Engineer: The target is a RelE/ParE family toxin of a type II toxin-antitoxin system from a Deltaproteobacteria bacterium, possibly just one domain of it. Its sequence is: MRRYVLGPHFVRDFRALEALMSPADMETFDALLAAIVRDPESPQRVPSFYDPIRPSWLRRADPFLVHYAFNAERDEVAFLNLFRRR

The binder is a 118-residue nanobody, numbered sequentially rather than by an antibody scheme. It starts as: QVKLEESGGGLVQAGGSLRLSCAASGRTYTLDASGWFRQTPGKERELVAAIKGVRGTTHYADSVKGRFTISRDNAKSTVYLQMNSLKPEDTAVYYCAAGEDGGSYDYWGPGTQVTVSS

Predicted structure:
């Protein structure tokens, strides 16, 4: 698996949402994380304009939205935030 | 396209410890599941321990729970099996395995012998 780090805000976000996740939600979430690590430059990613200097990306698998960065030189994914719609 | 190579096997006395390593090379970024299997002559391979996904969810055979620990270092493309409190029943060839989506294990190492003497 590609090198990755789980950022402190991402871990906090997951802990806050974990108790509300069904087994199906957890399966969707795990598949989304795996998809990001497997293909961090997927055309399904959308730019996040949160930091104009450091590019970051969003990927969605409803109800989840994952915010991440990818360092192509180091081939490393950094997971930054996790959101749940609705 | 992916090669797996085990190391760290050998002879150890009952109650002892060994740490197995599995180094992966090639297109390792496509892998999201890793595991250790073992086999004795005349029996089918059995899953010993697995680690899956970004969260690193682990699973263990009942016969090794509390004694064996699977871990990984994605920076080194390496998976480990720490084996403590070894028993003669743990004697087997240990295989590293890895796979892509869906948890199938498409890649296998050649195996390493672990022998636990009484």
């Amino acid at each position: 698996m590609r090198r990755y780090v789980l950022g402190p805000h991402f871990v906090r976000d997951f802990r806050a949402l974990e108790a509300l996740m069904s087994p199906a939600d957890m399966e969707t979430f795990d598949a989304l994380l795996a998809a990001i690590v497997r293909d961090p430059e997927s055309p399904q990613r959308v730019p996040s304009f949160y930091d104009p200097i450091r590019p970051s990306w969003l990927r969605r698998a409803d109800p989840f939205l994952v915010h991440y960065a990818f360092n192509a030189e180091r081939d490393e994914v950094a997971f930054l935030n996790l959101f749940r719609r609705r | 396209q992916v090669k797996l190579e085990e190391s760290g096997g050998g002879l150890v006395q009952a109650g002892g410890s060994l740490r197995l390593s599995c180094a992966a090379s090639g297109r390792t970024y496509t892998l999201d599941a890793s595991g250790w299997f073992r086999q004795t002559p005349g029996k089918e391979r059995e899953l010993v321990a697995a680690i899956k996904g970004v969260r690193g969810t682990t699973h263990y055979a009942d016969s090794v729970k509390g004694r064996f620990t699977i871990s990984r270092d994605n920076a080194k493309s390496t998976v480990y099996l720490q084996m403590n409190s070894l028993k003669p029943e743990d004697t087997a060839v240990y295989y590293c395995a890895a796979g892509e989506d869906g948890g199938s294990y498409d890649y296998w190492g050649p195996g390493t012998q672990v022998t636990v003497s009484s």

Where is the site?

Analyst: Every structure and binding effect here is inferred by computation, not observed. The site combines the target's N-terminal M1, R2 and R3, strand residues Y4, L6 and F79, and helical residues F14, M26, F29, D30, L33, A34, V37 and R38. The nanobody meets it with its three CDR loops and some framework residues. Each step is compared with the reference, the best design so far, beginning with the starting sequence.

Engineer: Making G53->N, V54->I and R55->K together in CDR2 would impair recognition of the target. True?

Analyst: True, recognition is predicted to suffer, so the reference stays. There, G53 grazes the target's M1 and Y4. V54 hydrogen-bonds through its backbone to Y4 and nestles among Y4, L33, V37 and F79. R55 lies against F14, M26 and F29 and forms a salt bridge with D30. The variant has no reliable placement, and no single change can be blamed.

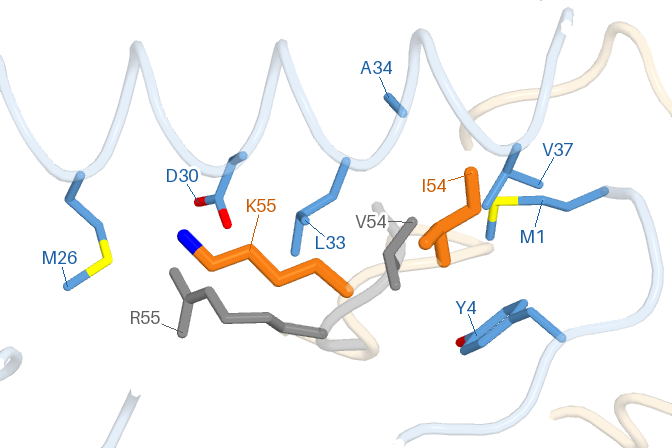
V54->I and R55->K, overlaid on the earlier pose near target Y4, D30 and L33, with old side chains gray, new ones orange and target residues blue. Here and below, any dashes link polar atoms that lie close in one sampled model; the description keeps to bonds found in a majority of the models.

Engineer: How would G53->E alone change the interaction?

Analyst: It would weaken it, by prediction, and is dropped. Glycine only brushes the target's M1 and Y4, yet with glutamate the binding mode becomes uncertain. There may be little room for a side chain, or the loop may need glycine's backbone freedom.

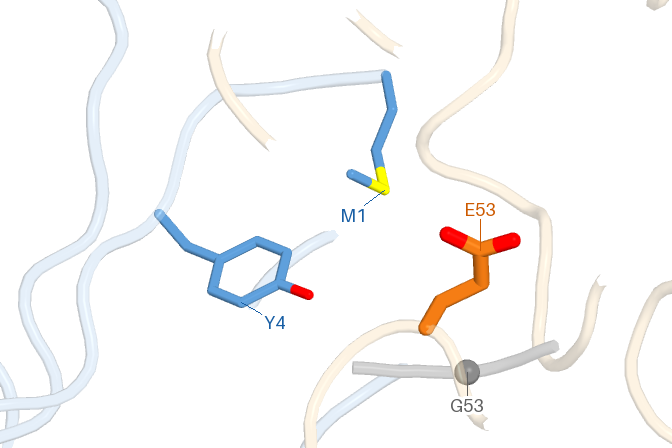
G53->E beside target M1 and Y4.

Engineer: Give a verdict on D32->Y, V54->I and D101->S: tighter, looser or the same?

Analyst: Looser, as modelled, so none is kept. D32 in CDR1 skims the target's M1 and A34, and D101 in CDR3 skims R38. Tyrosine and isoleucine both add bulk near the target, but without a dependable pose, crowding is only a guess.

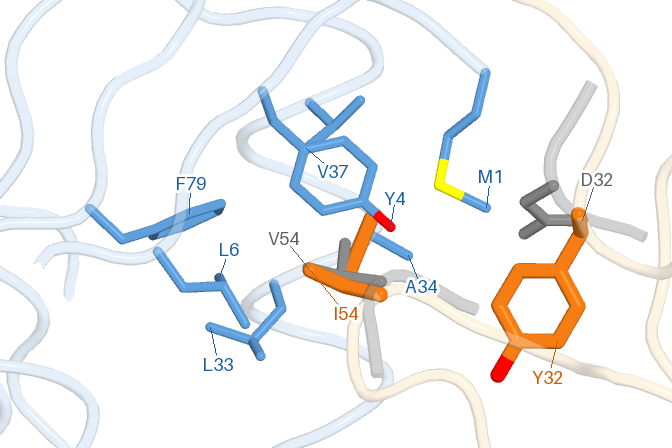
V54->I and D32->Y with target M1, Y4, L33, A34 and V37.

Engineer: Would the nanobody bind better or worse after T57->I, D101->G and S104->T?

Analyst: Better, the prediction says, and all three enter the reference. Position 57 in CDR2 and position 104 in CDR3 make no lasting contact before or after, and glycine gives up D101's faint touch on the target's R38. The contacts don't explain the gain.

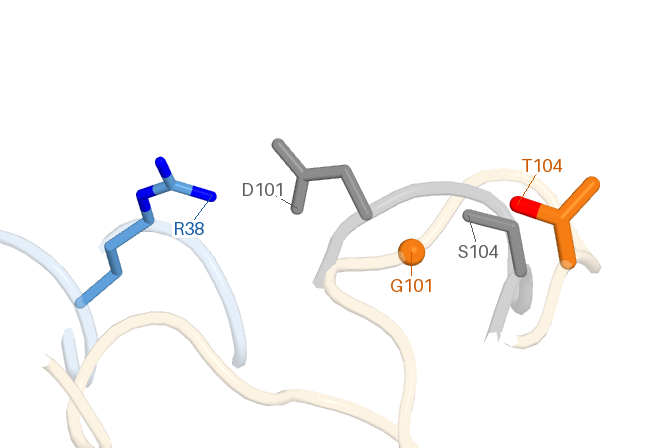
D101->G and S104->T with target R38.

Engineer: D32->N would impair recognition. True?

Analyst: Not true; predicted recognition improves, and N32 is carried forward. Asparagine brushes the target's M1 and A34 just as aspartate does. It keeps the size and removes the charge, which may suit these nonpolar neighbors.

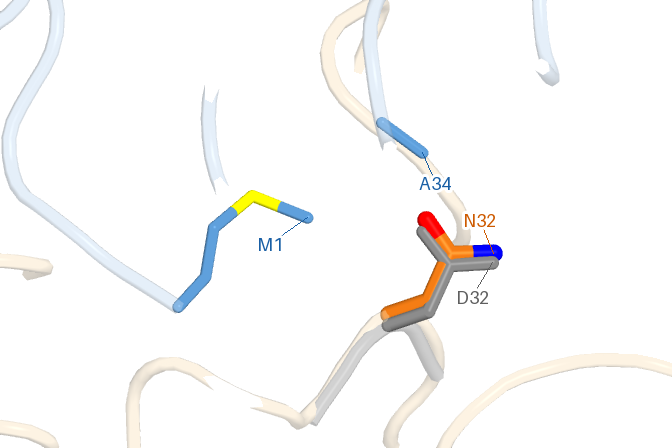
D32->N near target M1 and A34.

Engineer: What would Y29->L do to the interaction?

Analyst: It is expected to weaken it greatly, so tyrosine stays. Y29 in CDR1 rests against the target's R2, and with leucine no trustworthy pose emerges. An aromatic ring offers arginine a flat, electron-rich face that leucine lacks, which may be the difference.

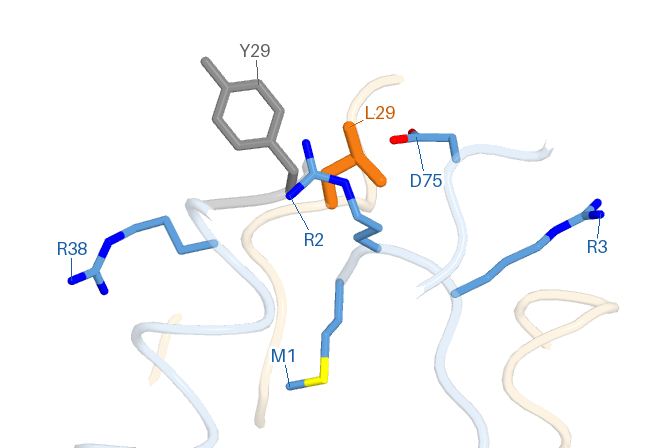
Y29->L with target M1, R2 and R3.

Engineer: Your verdict on T30->N, N32->S and R55->H?

Analyst: Much looser in the prediction, and the reference holds. In it, T30 leans on the target's R38, N32 grazes M1 and A34, and R55 meets F14, M26 and D30. The variant cannot be placed with any certainty. Histidine, shorter and mostly neutral, is a poor substitute in a salt bridge, though the other changes may contribute.

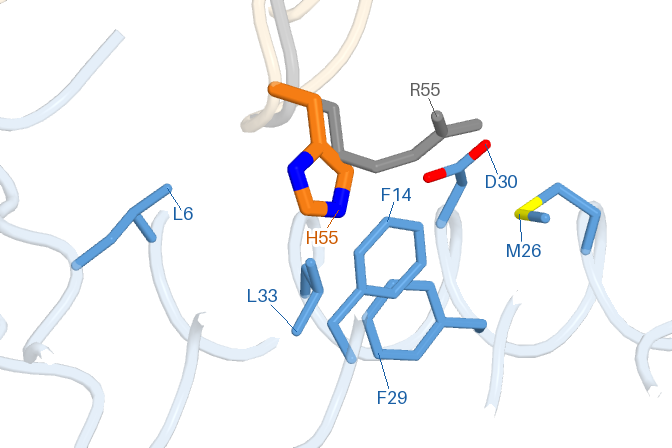
R55->H, overlaid on the earlier pose, with target F14, M26, F29 and D30.

Engineer: Better or worse binding after E100->S?

Analyst: Worse, apparently, going by the model, so E100 remains. This CDR3 glutamate forms a salt bridge with the target's R38, while the short, neutral serine holds no stable contact. The binder's N32 settles against M1, but that seems not to repay the lost charge pair.

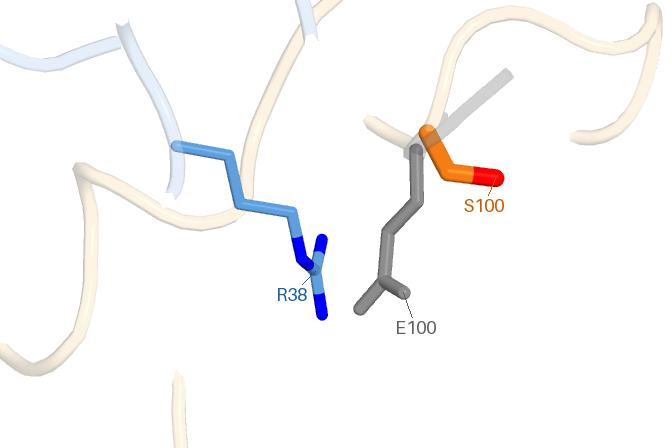
E100->S beside target R38.

Engineer: T30->Q, V54->L and E100->W would impair recognition. True?

Analyst: True, severely so in the prediction, and they are discarded. The changes alter both T30 and E100, which meet the target's R38, and enlarge the residue in the hydrophobic patch around Y4. No credible pose results. Tryptophan cannot preserve the salt bridge, but its share of the loss is unknown.

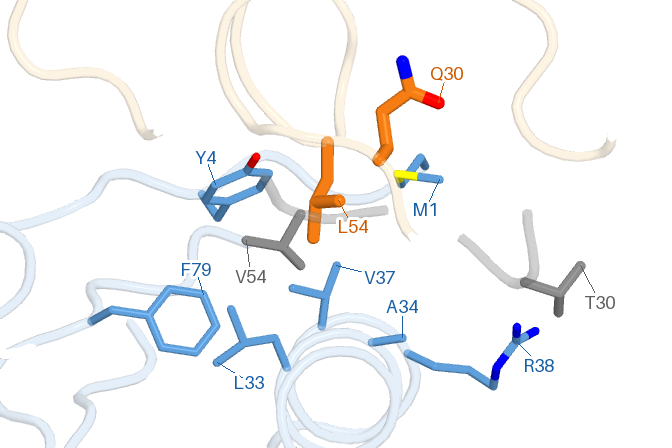
V54->L and T30->Q with target Y4, L33, V37, R38 and F79.

Engineer: How would L31->I, A33->L and G102->S affect the interaction?

Analyst: They would strengthen it, as computed, and all join the reference. Position 31 in CDR1 just grazes the target's M1 with either side chain, while 33 in CDR1 and 102 in CDR3 have no persistent contact. Better support for the loops is conceivable, but the contacts show no cause.

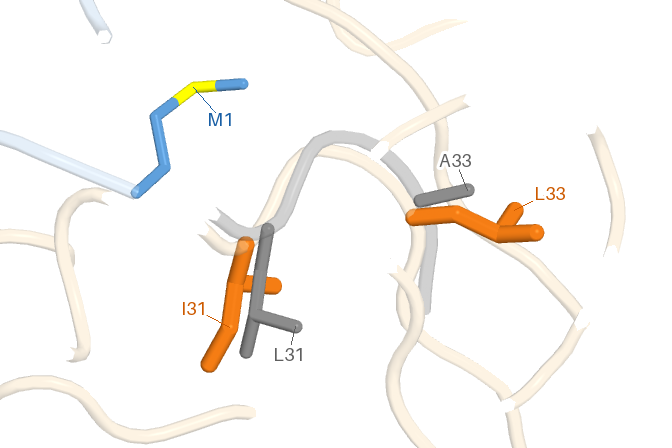
L31->I and A33->L with target M1.

Engineer: Tighter, looser or the same with N32->H, G53->E and E100->K?

Analyst: Far looser, by prediction, so the reference is unchanged. In it, N32 now lies against the target's M1, G53 brushes M1 and Y4, and E100 pairs with R38. The variant's position is unresolved. G53->E is already unfavorable alone, and lysine at 100 would plausibly repel R38.

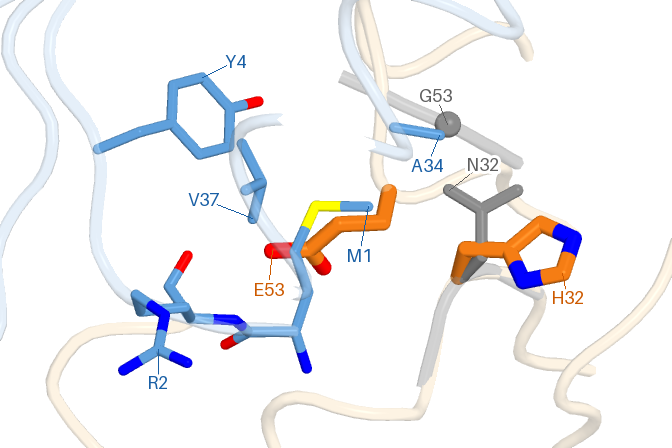
N32->H and G53->E, overlaid on the earlier pose, with target M1, Y4 and A34.

Engineer: Would binding be better or worse after T28->V, T30->R and I31->Y in CDR1?

Analyst: Much worse, the model suggests, and none is retained. T28 shares a backbone hydrogen bond with the target's M1, T30 leans on R38, and I31 skims M1. The variant lacks a reliable pose. Arginine could repel R38, or tyrosine could crowd M1, but this step cannot separate them.

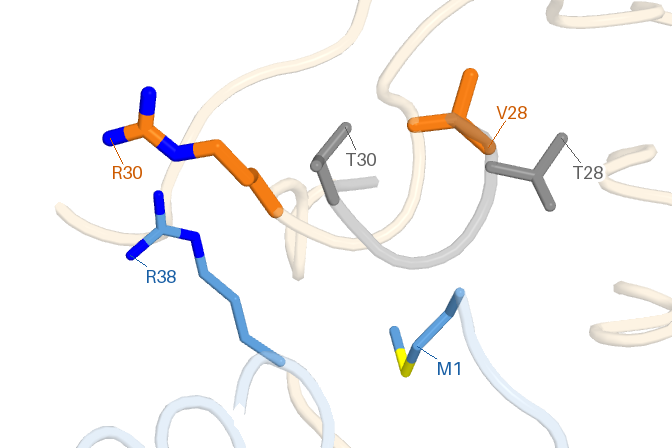
T30->R and T28->V with target M1 and R38.

Engineer: V54->L by itself would impair recognition. True?

Analyst: True, with a large predicted loss, so valine stays. Valine fits among the target's Y4, L33, V37 and F79, whereas leucine yields no convincing pose. Both are hydrophobic, so leucine's greater length and different branching are the likely trouble.

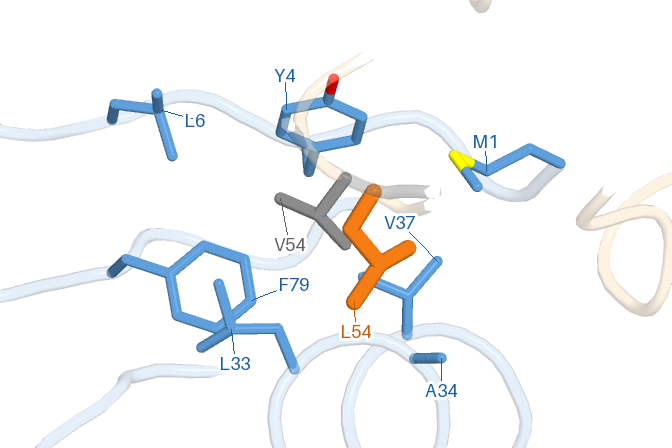
V54->L, overlaid on the earlier pose, among target Y4, L33, V37 and F79.

Engineer: How would T28->M change the interaction?

Analyst: It would weaken it sharply in the model, and is rejected. The backbone hydrogen bond to the target's M1 survives, and the binder's T30 gains a backbone hydrogen bond to R38, but framework N74 loses contact with M1. Threonine may help shape the loop around the target's N-terminus, though these shifts hardly explain so large a drop.

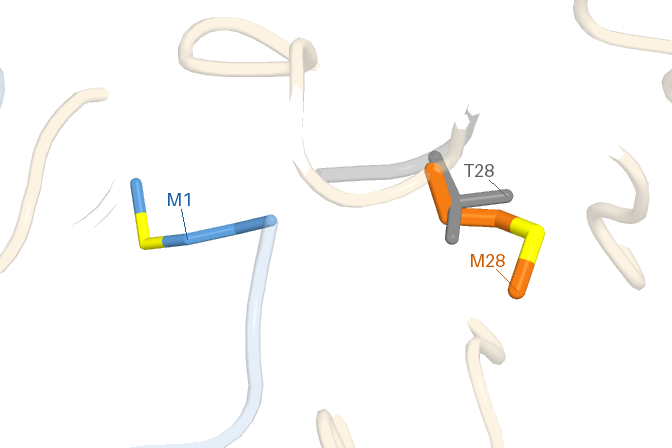
T28->M beside target M1.

Engineer: What is the verdict on G53->Q, V54->I and R55->E?

Analyst: Much looser, as predicted, so CDR2 stays as it is. The changes add bulk at 53 and 54, near the target's Y4, and reverse the charge that pairs with D30. Repulsion from D30 is plausible, but the pose is too uncertain to show it.

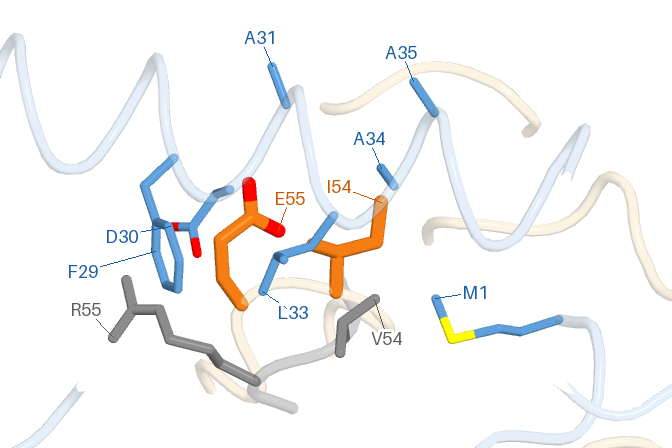
V54->I and R55->E, overlaid on the earlier pose, with target D30, L33 and A34.

Engineer: Better or worse after Y29->L, V54->F and R55->K?

Analyst: Far worse, computationally, with nothing carried forward. The changes remove the ring beside the target's R2, put a large ring into valine's niche, and shorten the cation facing D30. No dependable pose remains. Y29->L is very costly alone, so this says little about lysine at 55.

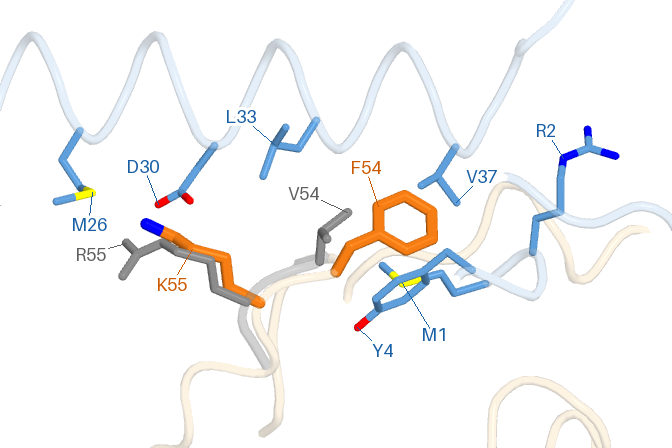
V54->F and R55->K, overlaid on the earlier pose, with target Y4, M26, D30 and L33.

Engineer: G103->K would impair recognition. True?

Analyst: Not true; recognition is expected to improve, and K103 joins the reference. Neither glycine nor lysine makes a consistent target contact from this CDR3 position. Altered loop flexibility or longer-range electrostatics might help, but the contacts leave it unexplained.

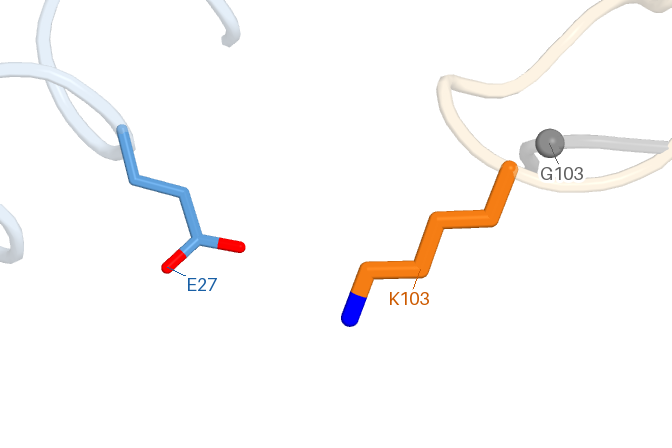
G103->K with target E27.

Engineer: What would V54->I do on its own?

Analyst: It would greatly weaken the predicted interaction, so V54 is kept. Isoleucine retains the backbone hydrogen bond to the target's Y4 and contact with Y4, L33 and V37, but loses F79 and picks up M1 and A34. In the binder's framework, R72 gains contact with M1 while A75 leaves R3. One extra carbon seems enough to shift the fit, consistent with leucine's result.

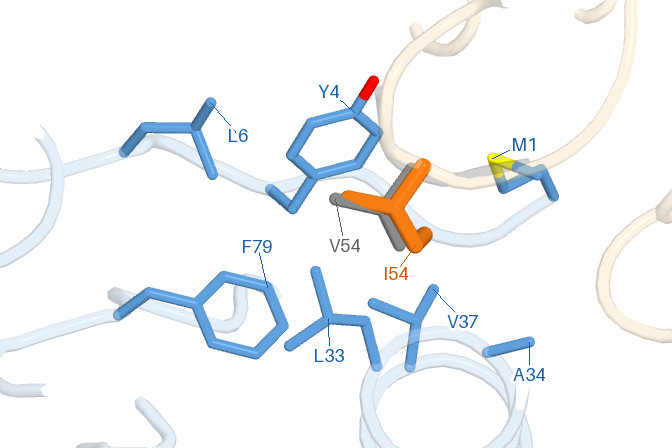
V54->I among target M1, Y4, L33, A34, V37 and F79.

Engineer: Tighter, looser or the same with I31->V, V54->A and R55->P?

Analyst: Far looser in the model, and the reference stands. I31 only skims the target's M1, but alanine would fill less of valine's niche, and proline constrains the backbone and cannot pair with D30. With three changes and no reliable placement, these remain possible causes.

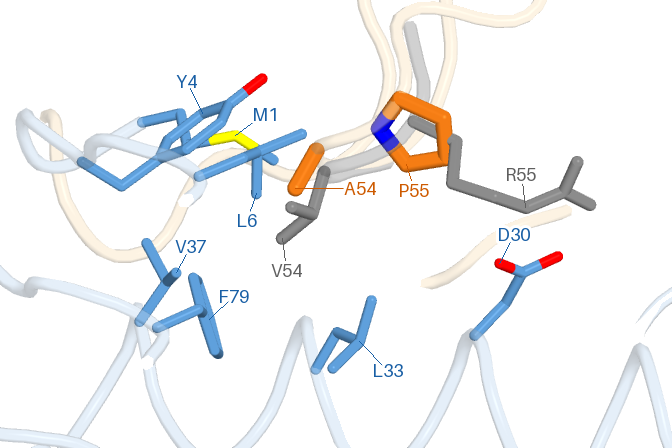
V54->A and R55->P, overlaid on the earlier pose, with target Y4, D30, L33 and F79.

Engineer: Which design is best overall?

Analyst: The one carrying L31->I, D32->N, A33->L, T57->I, D101->G, G102->S, G103->K and S104->T. It is predicted to bind far better than the start, with a confidently modelled interface. Its sequence is: QVKLEESGGGLVQAGGSLRLSCAASGRTYTINLSGWFRQTPGKERELVAAIKGVRGITHYADSVKGRFTISRDNAKSTVYLQMNSLKPEDTAVYYCAAGEGSKTYDYWGPGTQVTVSS

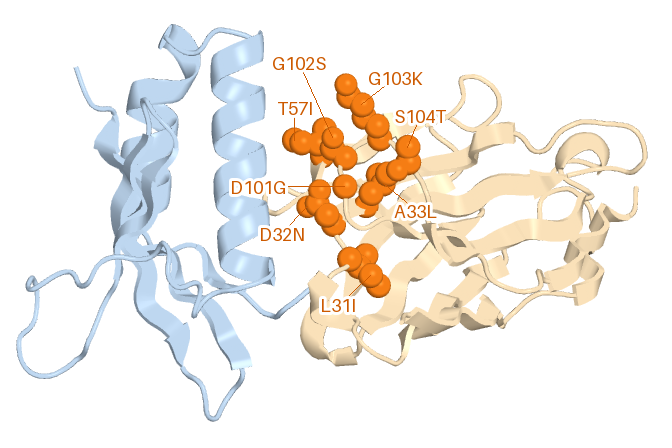
The final complex, with the target pale blue, the binder pale orange and side chains that differ from the start as orange spheres.

Engineer: So what does this target want from a binder?

Analyst: The predictions favor valine at 54, with its backbone bonded to the target's Y4 and its side chain among Y4, L33, V37 and F79. They also favor glycine at 53, an aromatic tyrosine at 29 against R2, threonine at 28 by M1, and an acidic residue at 100 for R38. The binder's R55 pairs with D30 and lies against F14 and M26, and its T30 leans on R38, though neither is changed alone. Framework R72 hydrogen-bonds to Y4, while N74 and A75 cover the target's N-terminal segment.

The predicted gains come from the rim and beyond, including neutral asparagine at 32 and lysine at 103. The binder's R27 sits near the target's R38, a possible repulsion that remains untested. The predictions argue against enlarging 28, 53 or 54, even with a change as conservative as valine to isoleucine, and against losing the ring at 29 or the negative charge at 100.